Target, a DUF5062 family protein from Aliagarivorans: MKTYKHEAQMLKKALQVGELYAQQRGFAKFPAGTSEKDKVAAIYMLLAEDKQLTPLPKDKQTGPEMRHKLVLWLAKQLPEDHYLLET

Starting antibody Fv: VH: EVQLVESGGGLVQPGGSLRLSCEASEITLSKSMMNWVRQAPGKGLEWVSIINVAGQTDYADSVKGRFTISRDNSKNTMYLQMNSLRAEDTAVYYCARGSLVRGLDFWGQGTLVTVSS VL: QSVLTQPPSVSAAPGQKVTISCSGSSSKFDEYDISWYQQLPGTAPKLLIYDDRMRPSGIPDRFSGSKSGTSATLGITGLQTGDEADYYCGTWDLITNSWVFGGGTKLTVL

Modelled complex:
């Protein structure tokens, strides 16, 4: 299992890039006060629906597993020399 | 290499119309977040409009209701229809690609629009 | 973040270094990814720095970026006369669904 030195920053950036992705797909902005948990779930479901990531098995669709999927998805979007990709 | 080439600028009277084009090569515009950015003579950069991947559009307040961004995916070309032009619309107009992770990573050379009597 | 503030001009001699600031008024400035653009006289802007500190391919390492608190900084070392240009910071504002640019900084190399 791949672990990044900057996992928390990777998640934060994955949520930012994922929200931009959702806007490009025509979705409204998240309401003010939307929790990180809800943003993670919504972005994960959108990316899975769009086949941008391999869906988790139903019994593995937990908060931590979805966060990690978003981090892996972000890693594919970054240039190979990006500092966030350090392990 | 990615290239963005604007055209359609020129001299127009106030109240007139122009249609700008931005033809792209080596990228697919329908999969990109595309922008118009303008620069009045001696001034800074001013964002004008965006068309996103879903085809949704947005505009700066100064041009809302007068300008319309669109694209023709079969021609890989973006347009800016400018109506009811005013002197303050005089600027070089750039098309620029927005990237999910790289900002405005490709810019065209610009096309000059001059609105004058 | 609706406003990005830059000094109108900076200057330094060839071989020296200069910094250009980009200040935001929002307490959430650290959530924005800052990019920097170089506009040489008579040319289109060119992406110089993205994601606060990353250089695109072809940008020499004497250009650097950083961000802390409510300010971002472009650093240029080993100044050359060819660096004389206007420099803009910019960010995508997710609230307004628009690009926001600083007012620009004219760098003069004396």
């Amino acid at each position: 299992m791949k672990t990044y030195k900057h996992e928390a920053q990777m998640l934060k950036k994955a949520l930012q890039v994922g929200e931009l992705y959702a806007q490009q797909r025509g979705f409204a902005k998240f309401p003010a006060g939307t929790s990180e948990k809800d943003k993670v779930a919504a972005i994960y479901m959108l990316l899975a629906e769009d086949k941008q990531l391999t869906p988790l098995p139903k019994d593995k669709q937990t908060g931590p597993e979805m966060r990690h999927k978003l981090v892996l998805w972000l890693a594919k979007q970054l240039p190979e020399d990006h500092y966030l990709l350090e392990t | 290499e990615v290239q963005l080439v604007e055209s359609g600028g020129g001299l127009v009277q106030p109240g007139g119309s122009l249609r700008l084009s931005c033809e792209a090569s080596e990228i697919t515009l329908s999969k990109s977040m595309m922008n118009w950015v303008r620069q009045a003579p001696g001034k800074g950069l001013e964002w004008v409009s965006i068309i996103n991947v879903a085809g949704q559009t947005d505009y700066a307040d100064s041009v809302k209701g007068r300008f319309t961004i669109s694209r023709d995916n079969s021609k890989n070309t973006m347009y800016l229809q400018m109506n009811s032009l005013r002197a303050e619309d005089t600027a070089v107009y750039y098309c620029a690609r927005g990237s999910l992770v790289r900002g405005l990573d490709f810019w065209g050379q610009g096309t000059l629009v001059t609105v004058s009597s | 973040q609706s406003v990005l503030t830059q000094p109108p001009s900076v200057s330094a001699a060839p071989g020296q270094k200069v910094t250009i600031s980009c200040s935001g008024s929002s307490s959430k400035f650290d959530e924005y990814d800052i990019s920097w653009y170089q506009q040489l006289p008579g040319t289109a802007p060119k992406l110089l720095i993205y994601d606060d500190r990353m250089r695109p391919s072809g940008i020499p390492d004497r250009f650097s970026g950083s961000k802390s608190g409510t300010s971002a900084t472009l650093g240029i070392t080993g100044l050359q006369t060819g660096d004389e240009a206007d420099y803009y910071c910019g960010t995508w504002d997710l609230i307004t669904n628009s690009w926001v640019f600083g007012g620009g900084t004219k760098l003069t190399v004396l």

The site is largely helical, running from Lys12 to Lys29 and from Gln77 to Tyr83. Its hydrophobic residues, including Val17, Leu20 and Leu78, are accompanied by lysines and glutamines. Antibody residues carry H: or L: for the heavy or light chain and are numbered sequentially along each; unprefixed residues belong to the target. All structures and effects of sequence changes are computed, not measured.

## Design 1

Here H:asparagine 52 to tyrosine, H:serine 99 to phenylalanine, L:leucine 94 to valine and L:isoleucine 95 to leucine are examined. Predicted binding is greatly diminished. In the parent sequence, H:Asn52 hydrogen-bonds to the Gln23 backbone and L:Leu94 lies against Leu20. Added aromatic bulk may crowd the interface, but the variant has no reliable model to show this.

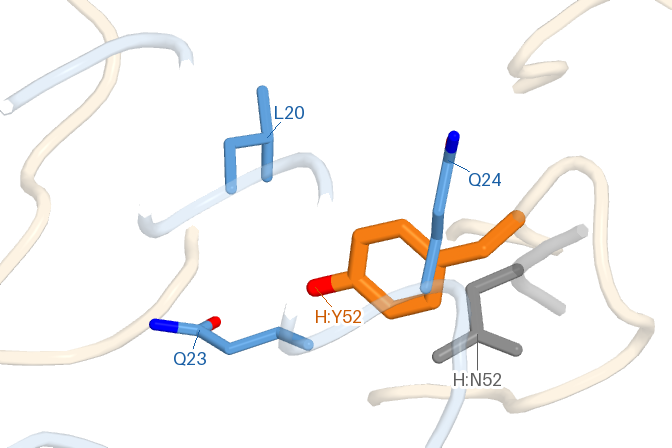
H:Asn52 to tyrosine near Leu20, Gln23 and Gln24, with the old side chain gray, the new orange and the target blue. Here and below, any dashes link polar atoms that lie close in one sampled model; the text counts only contacts that most of the models share.

## Design 2

The H:valine 101 to proline variant shows sharply reduced predicted binding. Valine fits against Val17, Gln77 and Leu78, whereas the variant cannot be placed with confidence. Proline restricts the backbone and probably distorts CDR-H3 at this hydrophobic patch.

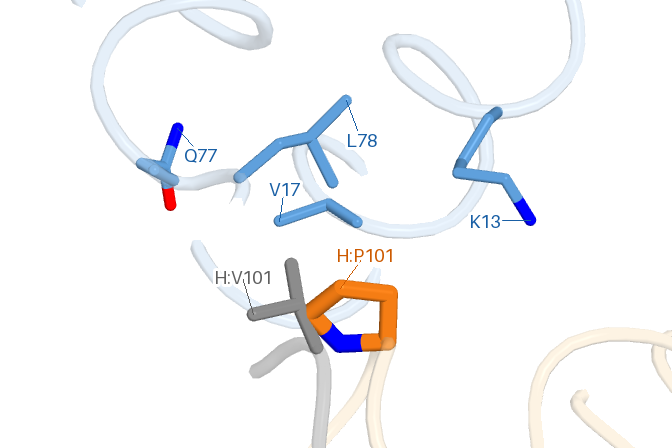
H:Val101 to proline, with Lys13, Val17, Gln77 and Leu78.

## Design 3

After H:leucine 100 to methionine and L:arginine 53 to lysine, the computed affinity is much lower. The leucine touches Val17, Leu20 and Tyr21, and the arginine rests on Tyr83. Both changes are conservative, yet no dependable binding mode remains, suggesting that shape matters in at least one place.

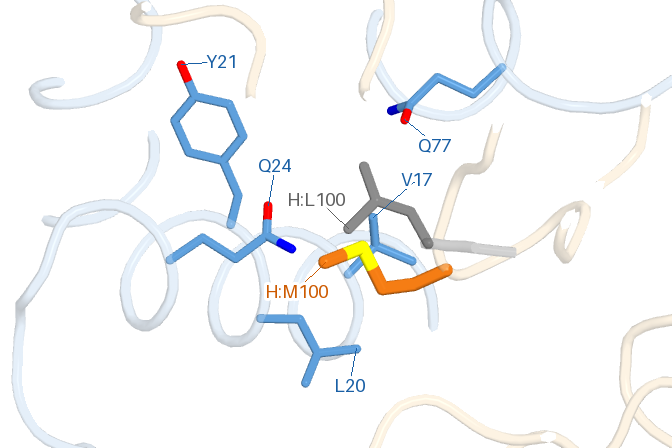
H:Leu100 to methionine, with Val17, Leu20 and Tyr21.

## Design 4

The binder with L:glutamate 31 to aspartate should bind more avidly than the parent sequence. Glutamate offers a backbone hydrogen bond to Gln16; aspartate forms a salt bridge with Lys12, its shorter side chain apparently placing the charge better. L:Leu94 also gains contact with Glu19, and L:Asn97 a hydrogen bond to Gln23. The change is carried forward.

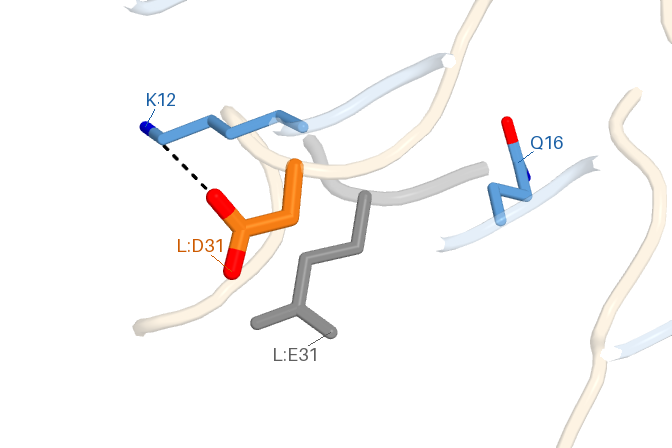
L:Glu31 to aspartate, with Lys12 and Gln16.

## Design 5

Here H:methionine 33 to leucine is examined. Modelled binding is diminished by it. Leucine keeps methionine's contact with Leu20 and adds Gln24, while H:Ala54 loses its packing against Gln24. This exchange does not clearly explain the decline.

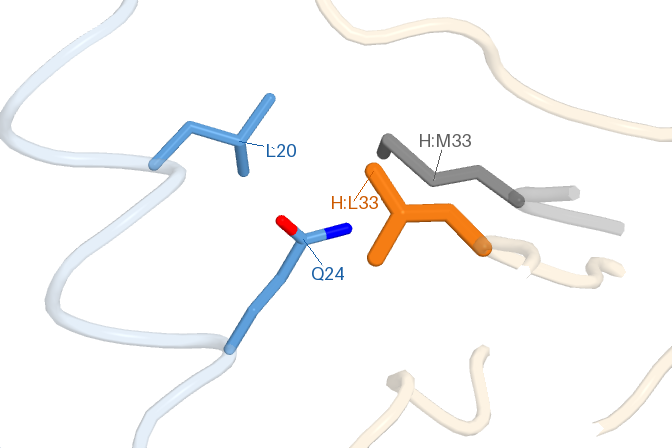
H:Met33 to leucine, with Leu20 and Gln24.

## Design 6

The variant with H:methionine 33 to lysine and H:leucine 100 to serine shows far weaker predicted binding. Both original residues cover Leu20, and H:Leu100 also meets Gln16 and Val17. A charge and a small hydroxyl group probably suit this nonpolar surface poorly, though the resulting complex is too uncertain to inspect.

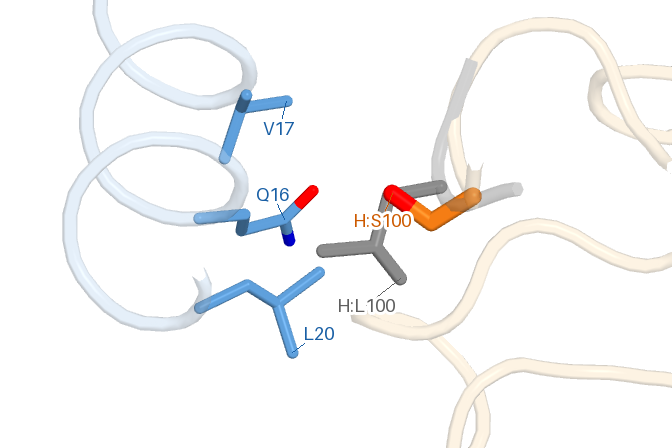
H:Leu100 to serine, with Gln16, Val17 and Leu20.

## Design 7

After H:arginine 102 to glutamate and L:tyrosine 50 to histidine, the expected affinity is much lower. The arginine leans on Pro79, and the framework tyrosine grazes Pro79 and His82. No credible arrangement emerges; the reversed charge, the smaller ring or both could be responsible.

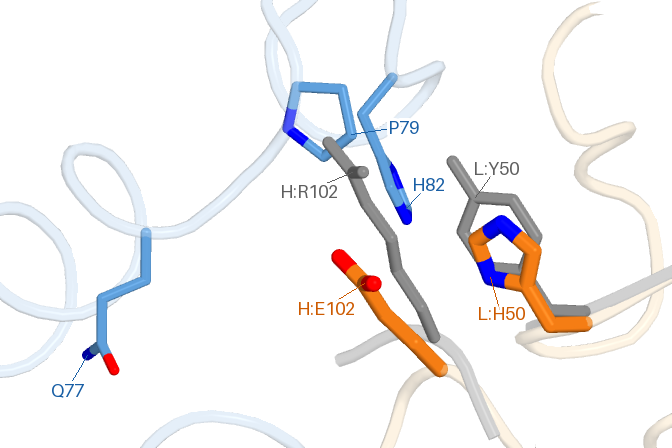
H:Arg102 to glutamate and L:Tyr50 to histidine, overlaid on the parent's pose near Gln77, Pro79 and His82.

## Design 8

With H:methionine 33 to leucine and L:tryptophan 92 to tyrosine, the binder is predicted to bind more avidly than the parent sequence. H:Leu33 retains the Leu20 contact. Tryptophan only brushes Leu20 and tyrosine makes no consistent contact, but L:Asp30 gains a salt bridge with Lys12. Since H:Leu33 alone is unfavorable, the benefit appears to require the tyrosine, perhaps through an indirect adjustment of the loops. Both changes are kept.

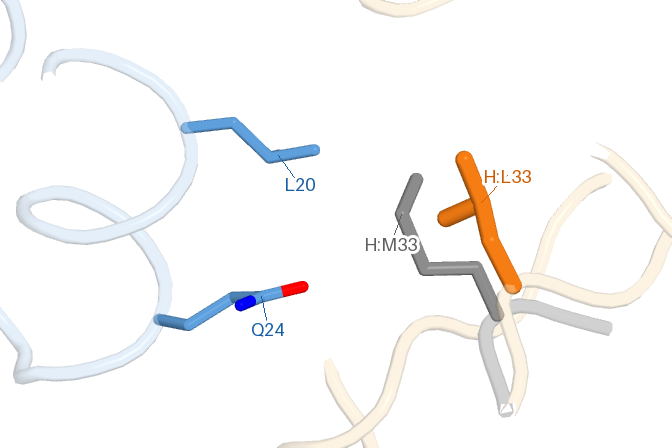
H:Met33 to leucine, shown with Leu20 and Gln24.

## Design 9

Here H:valine 53 to threonine, H:glycine 98 to glutamine, L:aspartate 33 to proline and L:isoleucine 95 to aspartate are examined. Computed binding is enhanced. Where valine merely skims Gln24, the similarly shaped but polar threonine packs against it and hydrogen-bonds to its backbone through both main chain and side chain. H:Asn52 and H:Gln56 gain bonds to the Gln23 and Gly26 backbones.

H:Gln98 lightly touches Leu20, while L:Pro33 gives up a salt bridge with Lys13 and L:Asp95 a backbone bond to Lys29. The CDR-H2 network plausibly outweighs these losses, although no change is isolated. All four enter the parent sequence.

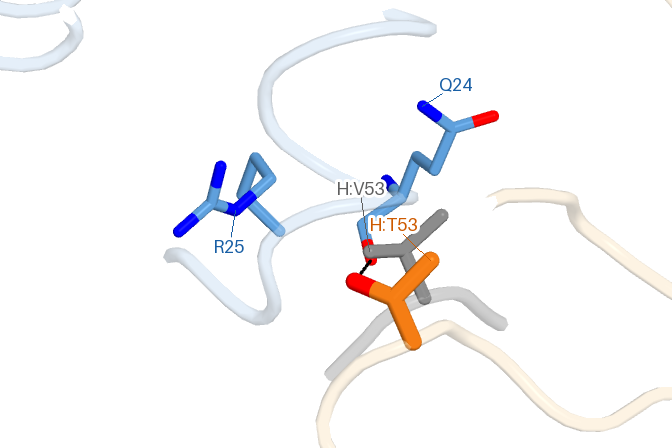
H:Val53 to threonine near Gln24 and Arg25, with the old binder overlaid on the new pose.

## Design 10

The variant with H:serine 32 to tyrosine and H:serine 99 to aspartate shows essentially unchanged predicted binding. Before and after, these positions make only glancing contact with Gln24 and Leu20, respectively. L:Pro33 gains packing on Gln16 as H:Val101 loses Val17. Neither change is retained.

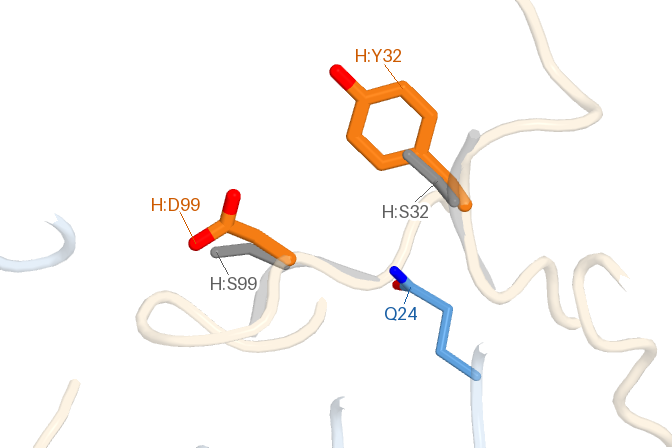
H:Ser32 to tyrosine and H:Ser99 to aspartate, with Gln24.

## Design 11

After H:glutamine 98 to phenylalanine, H:arginine 102 to leucine, L:arginine 53 to tryptophan and L:tyrosine 92 to glutamine, the modelled affinity is far lower. In the parent sequence, L:Tyr92 now packs on Leu20 and Gln23 and hydrogen-bonds to Gln23; glutamine keeps little of this. The antibody shifts, breaking backbone bonds from H:Asn52 to Gln23 and H:Thr53 to Gln24. H:Leu102 meets Pro79 and L:Trp53 stays on Tyr83, but these and other contacts apparently cannot compensate.

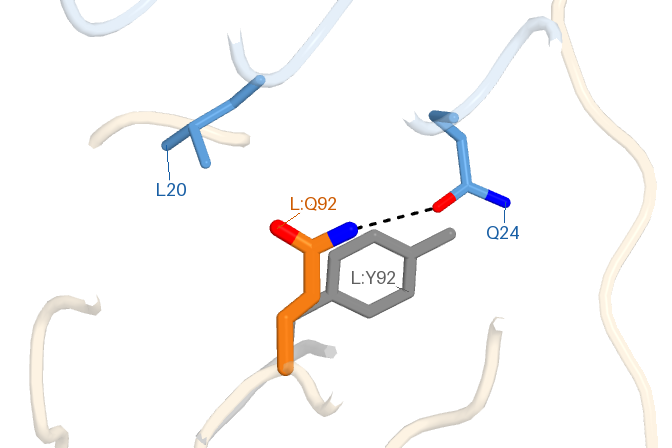
L:Tyr92 to glutamine near Leu20 and Gln24, with the old binder overlaid on the new pose.

## Design 12

The binder with H:asparagine 52 to glutamine, H:serine 99 to isoleucine, H:arginine 102 to lysine and L:aspartate 51 to glutamine should bind much less avidly than the parent sequence. L:Asp51 pairs with Lys13 and hydrogen-bonds to His82, and neutral glutamine cannot supply that salt bridge. Lengthening H:Asn52 may also disturb its bond to Gln23. Without a trustworthy model, the causes stay unresolved.

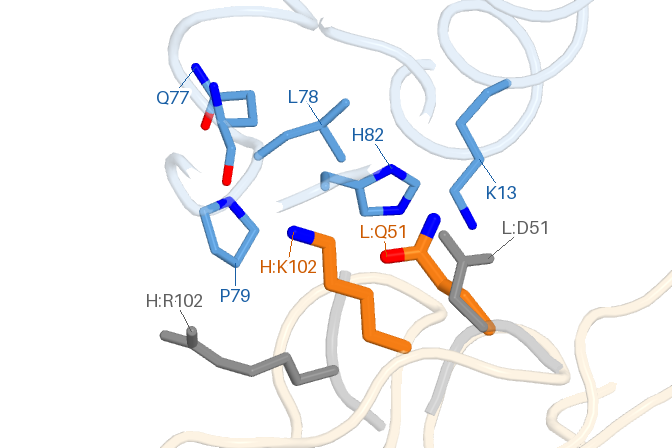
L:Asp51 to glutamine and H:Arg102 to lysine, overlaid on the parent's pose near Lys13, Pro79 and His82.

## Design 13

Here L:tyrosine 50 to tryptophan, L:aspartate 51 to tyrosine, L:tyrosine 92 to lysine and L:aspartate 95 to lysine are examined. Predicted binding is severely diminished, and the placement becomes uncertain. The changes remove the acid facing Lys13 and the ring on Leu20, and put positive charge near Lys29. Any of these could contribute.

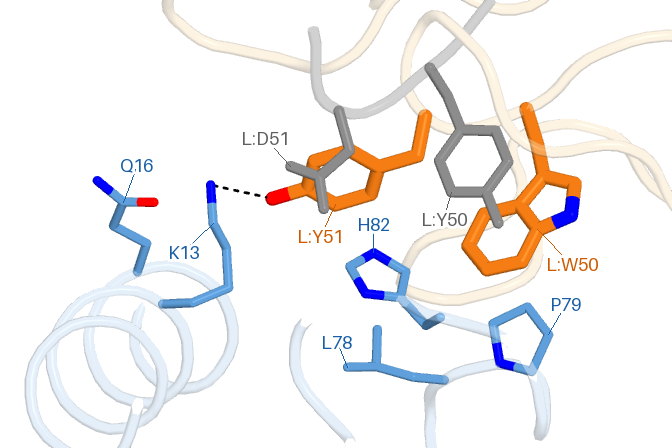
L:Asp51 to tyrosine and L:Tyr50 to tryptophan, with Lys13, Pro79 and His82.

## Design 14

The variant with H:valine 101 to threonine, L:tyrosine 50 to arginine, L:aspartate 51 to serine and L:leucine 94 to methionine shows greatly reduced computed binding. No convincing complex is found. Threonine brings polarity to the position facing Val17 and Leu78, methionine replaces the leucine on Glu19 and Leu20, and the acid opposite Lys13 is again lost, always in company with other changes.

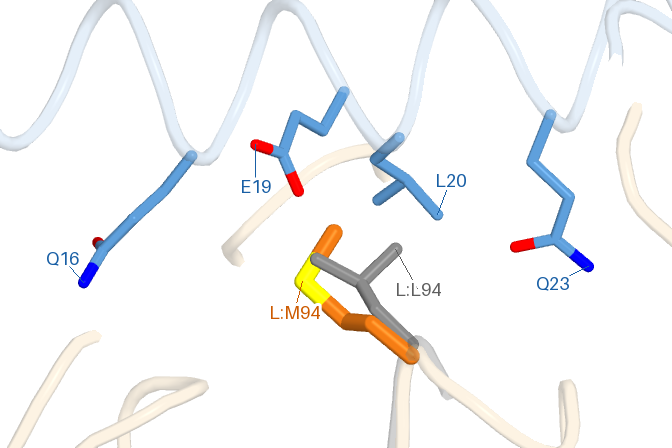
L:Leu94 to methionine, overlaid on the parent's pose near Glu19, Leu20 and Gln23.

## Design 15

After H:serine 32 to tyrosine, H:arginine 102 to leucine, L:threonine 96 to leucine and L:asparagine 97 to valine, the predicted affinity is higher. H:Leu102 packs on Pro79, which arginine only grazes in the parent sequence, and L:Tyr50 settles against Pro79 and His82. L:Val97 stays against Gln23 but loses asparagine's hydrogen bonds to Gln23 and Lys29, while L:Leu94 gains a backbone bond to Gln23. H:Tyr32 and L:Leu96 make little or no contact.

Closer packing around Pro79 is a plausible cause, although design 11 suggests that H:Leu102 cannot offset disruption elsewhere. All four changes are carried forward.

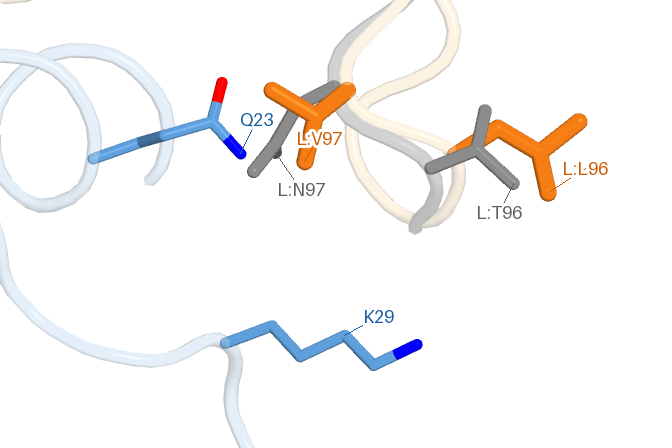
L:Asn97 to valine and L:Thr96 to leucine, with Gln23 and Lys29.

## Design 16

The binder with L:valine 97 to serine should bind about as avidly as the parent sequence. Serine trades packing on Gln23 for hydrogen bonds to Gln23 and Lys29, while L:Asp31 loses its backbone bond to Gln16 and L:Leu94 its packing on Gln23. Gains and losses seem to balance, and valine stays.

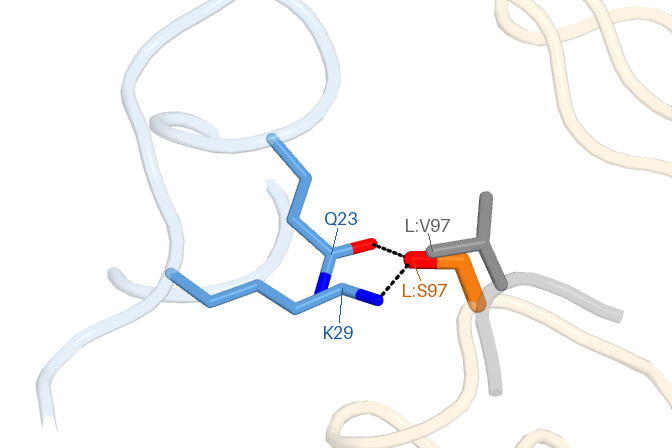
L:Val97 to serine, with Gln23 and Lys29.

## Design 17

Here H:lysine 31 to threonine is examined. Expected binding is essentially unaffected. Either residue only skirts Gln24, so length and charge probably matter little at this edge. Lysine is retained.

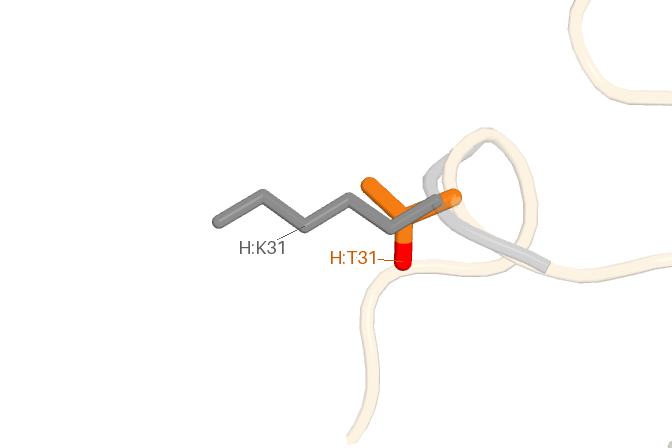
H:Lys31 to threonine, with no target residue close enough to be drawn.

## What the target asks of a binder

Design 15 is the best overall, with a confidently modelled interface and far better predicted binding than the start: VH: EVQLVESGGGLVQPGGSLRLSCEASEITLSKYLMNWVRQAPGKGLEWVSIINTAGQTDYADSVKGRFTISRDNSKNTMYLQMNSLRAEDTAVYYCARQSLVLGLDFWGQGTLVTVSS VL: QSVLTQPPSVSAAPGQKVTISCSGSSSKFDDYPISWYQQLPGTAPKLLIYDDRMRPSGIPDRFSGSKSGTSATLGITGLQTGDEADYYCGTYDLDLVSWVFGGGTKLTVL

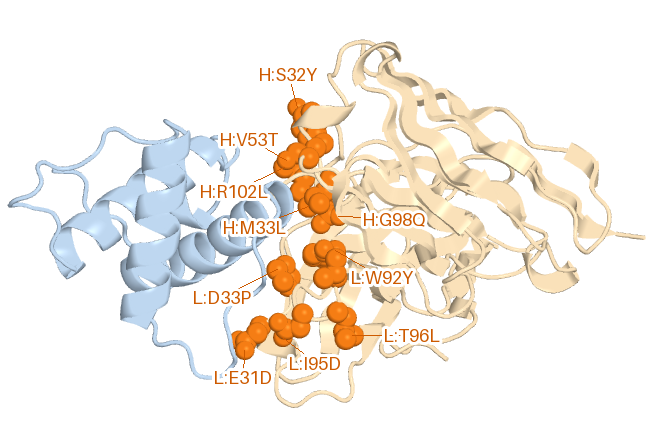
The final complex, with the target pale blue, the binder pale orange and side chains that differ from the start as orange spheres.

The predictions favor a hydrophobic center: H:Leu100 and H:Val101 against Val17, Leu20, Tyr21 and Leu78, with H:Leu102 and L:Tyr50 on Pro79. Leu20 is further covered by L:Leu94, L:Tyr92 and H:Leu33, the last favored only alongside that tyrosine.

Around this center, they favor aspartates at L:31 and L:51 facing Lys12 and Lys13, and the compact polar H:Asn52 and H:Thr53, with H:Gln56, bonding to the backbone from Gln23 to Gly26. L:Arg53 and L:Met54 cover Tyr83. H:31 and L:97 tolerate some variation.

The clearest thing to avoid is proline at H:101. Combinations that make the center more polar, remove the L:Asp51 charge or enlarge H:Asn52 are also strongly disfavored in prediction, though their individual costs remain unknown.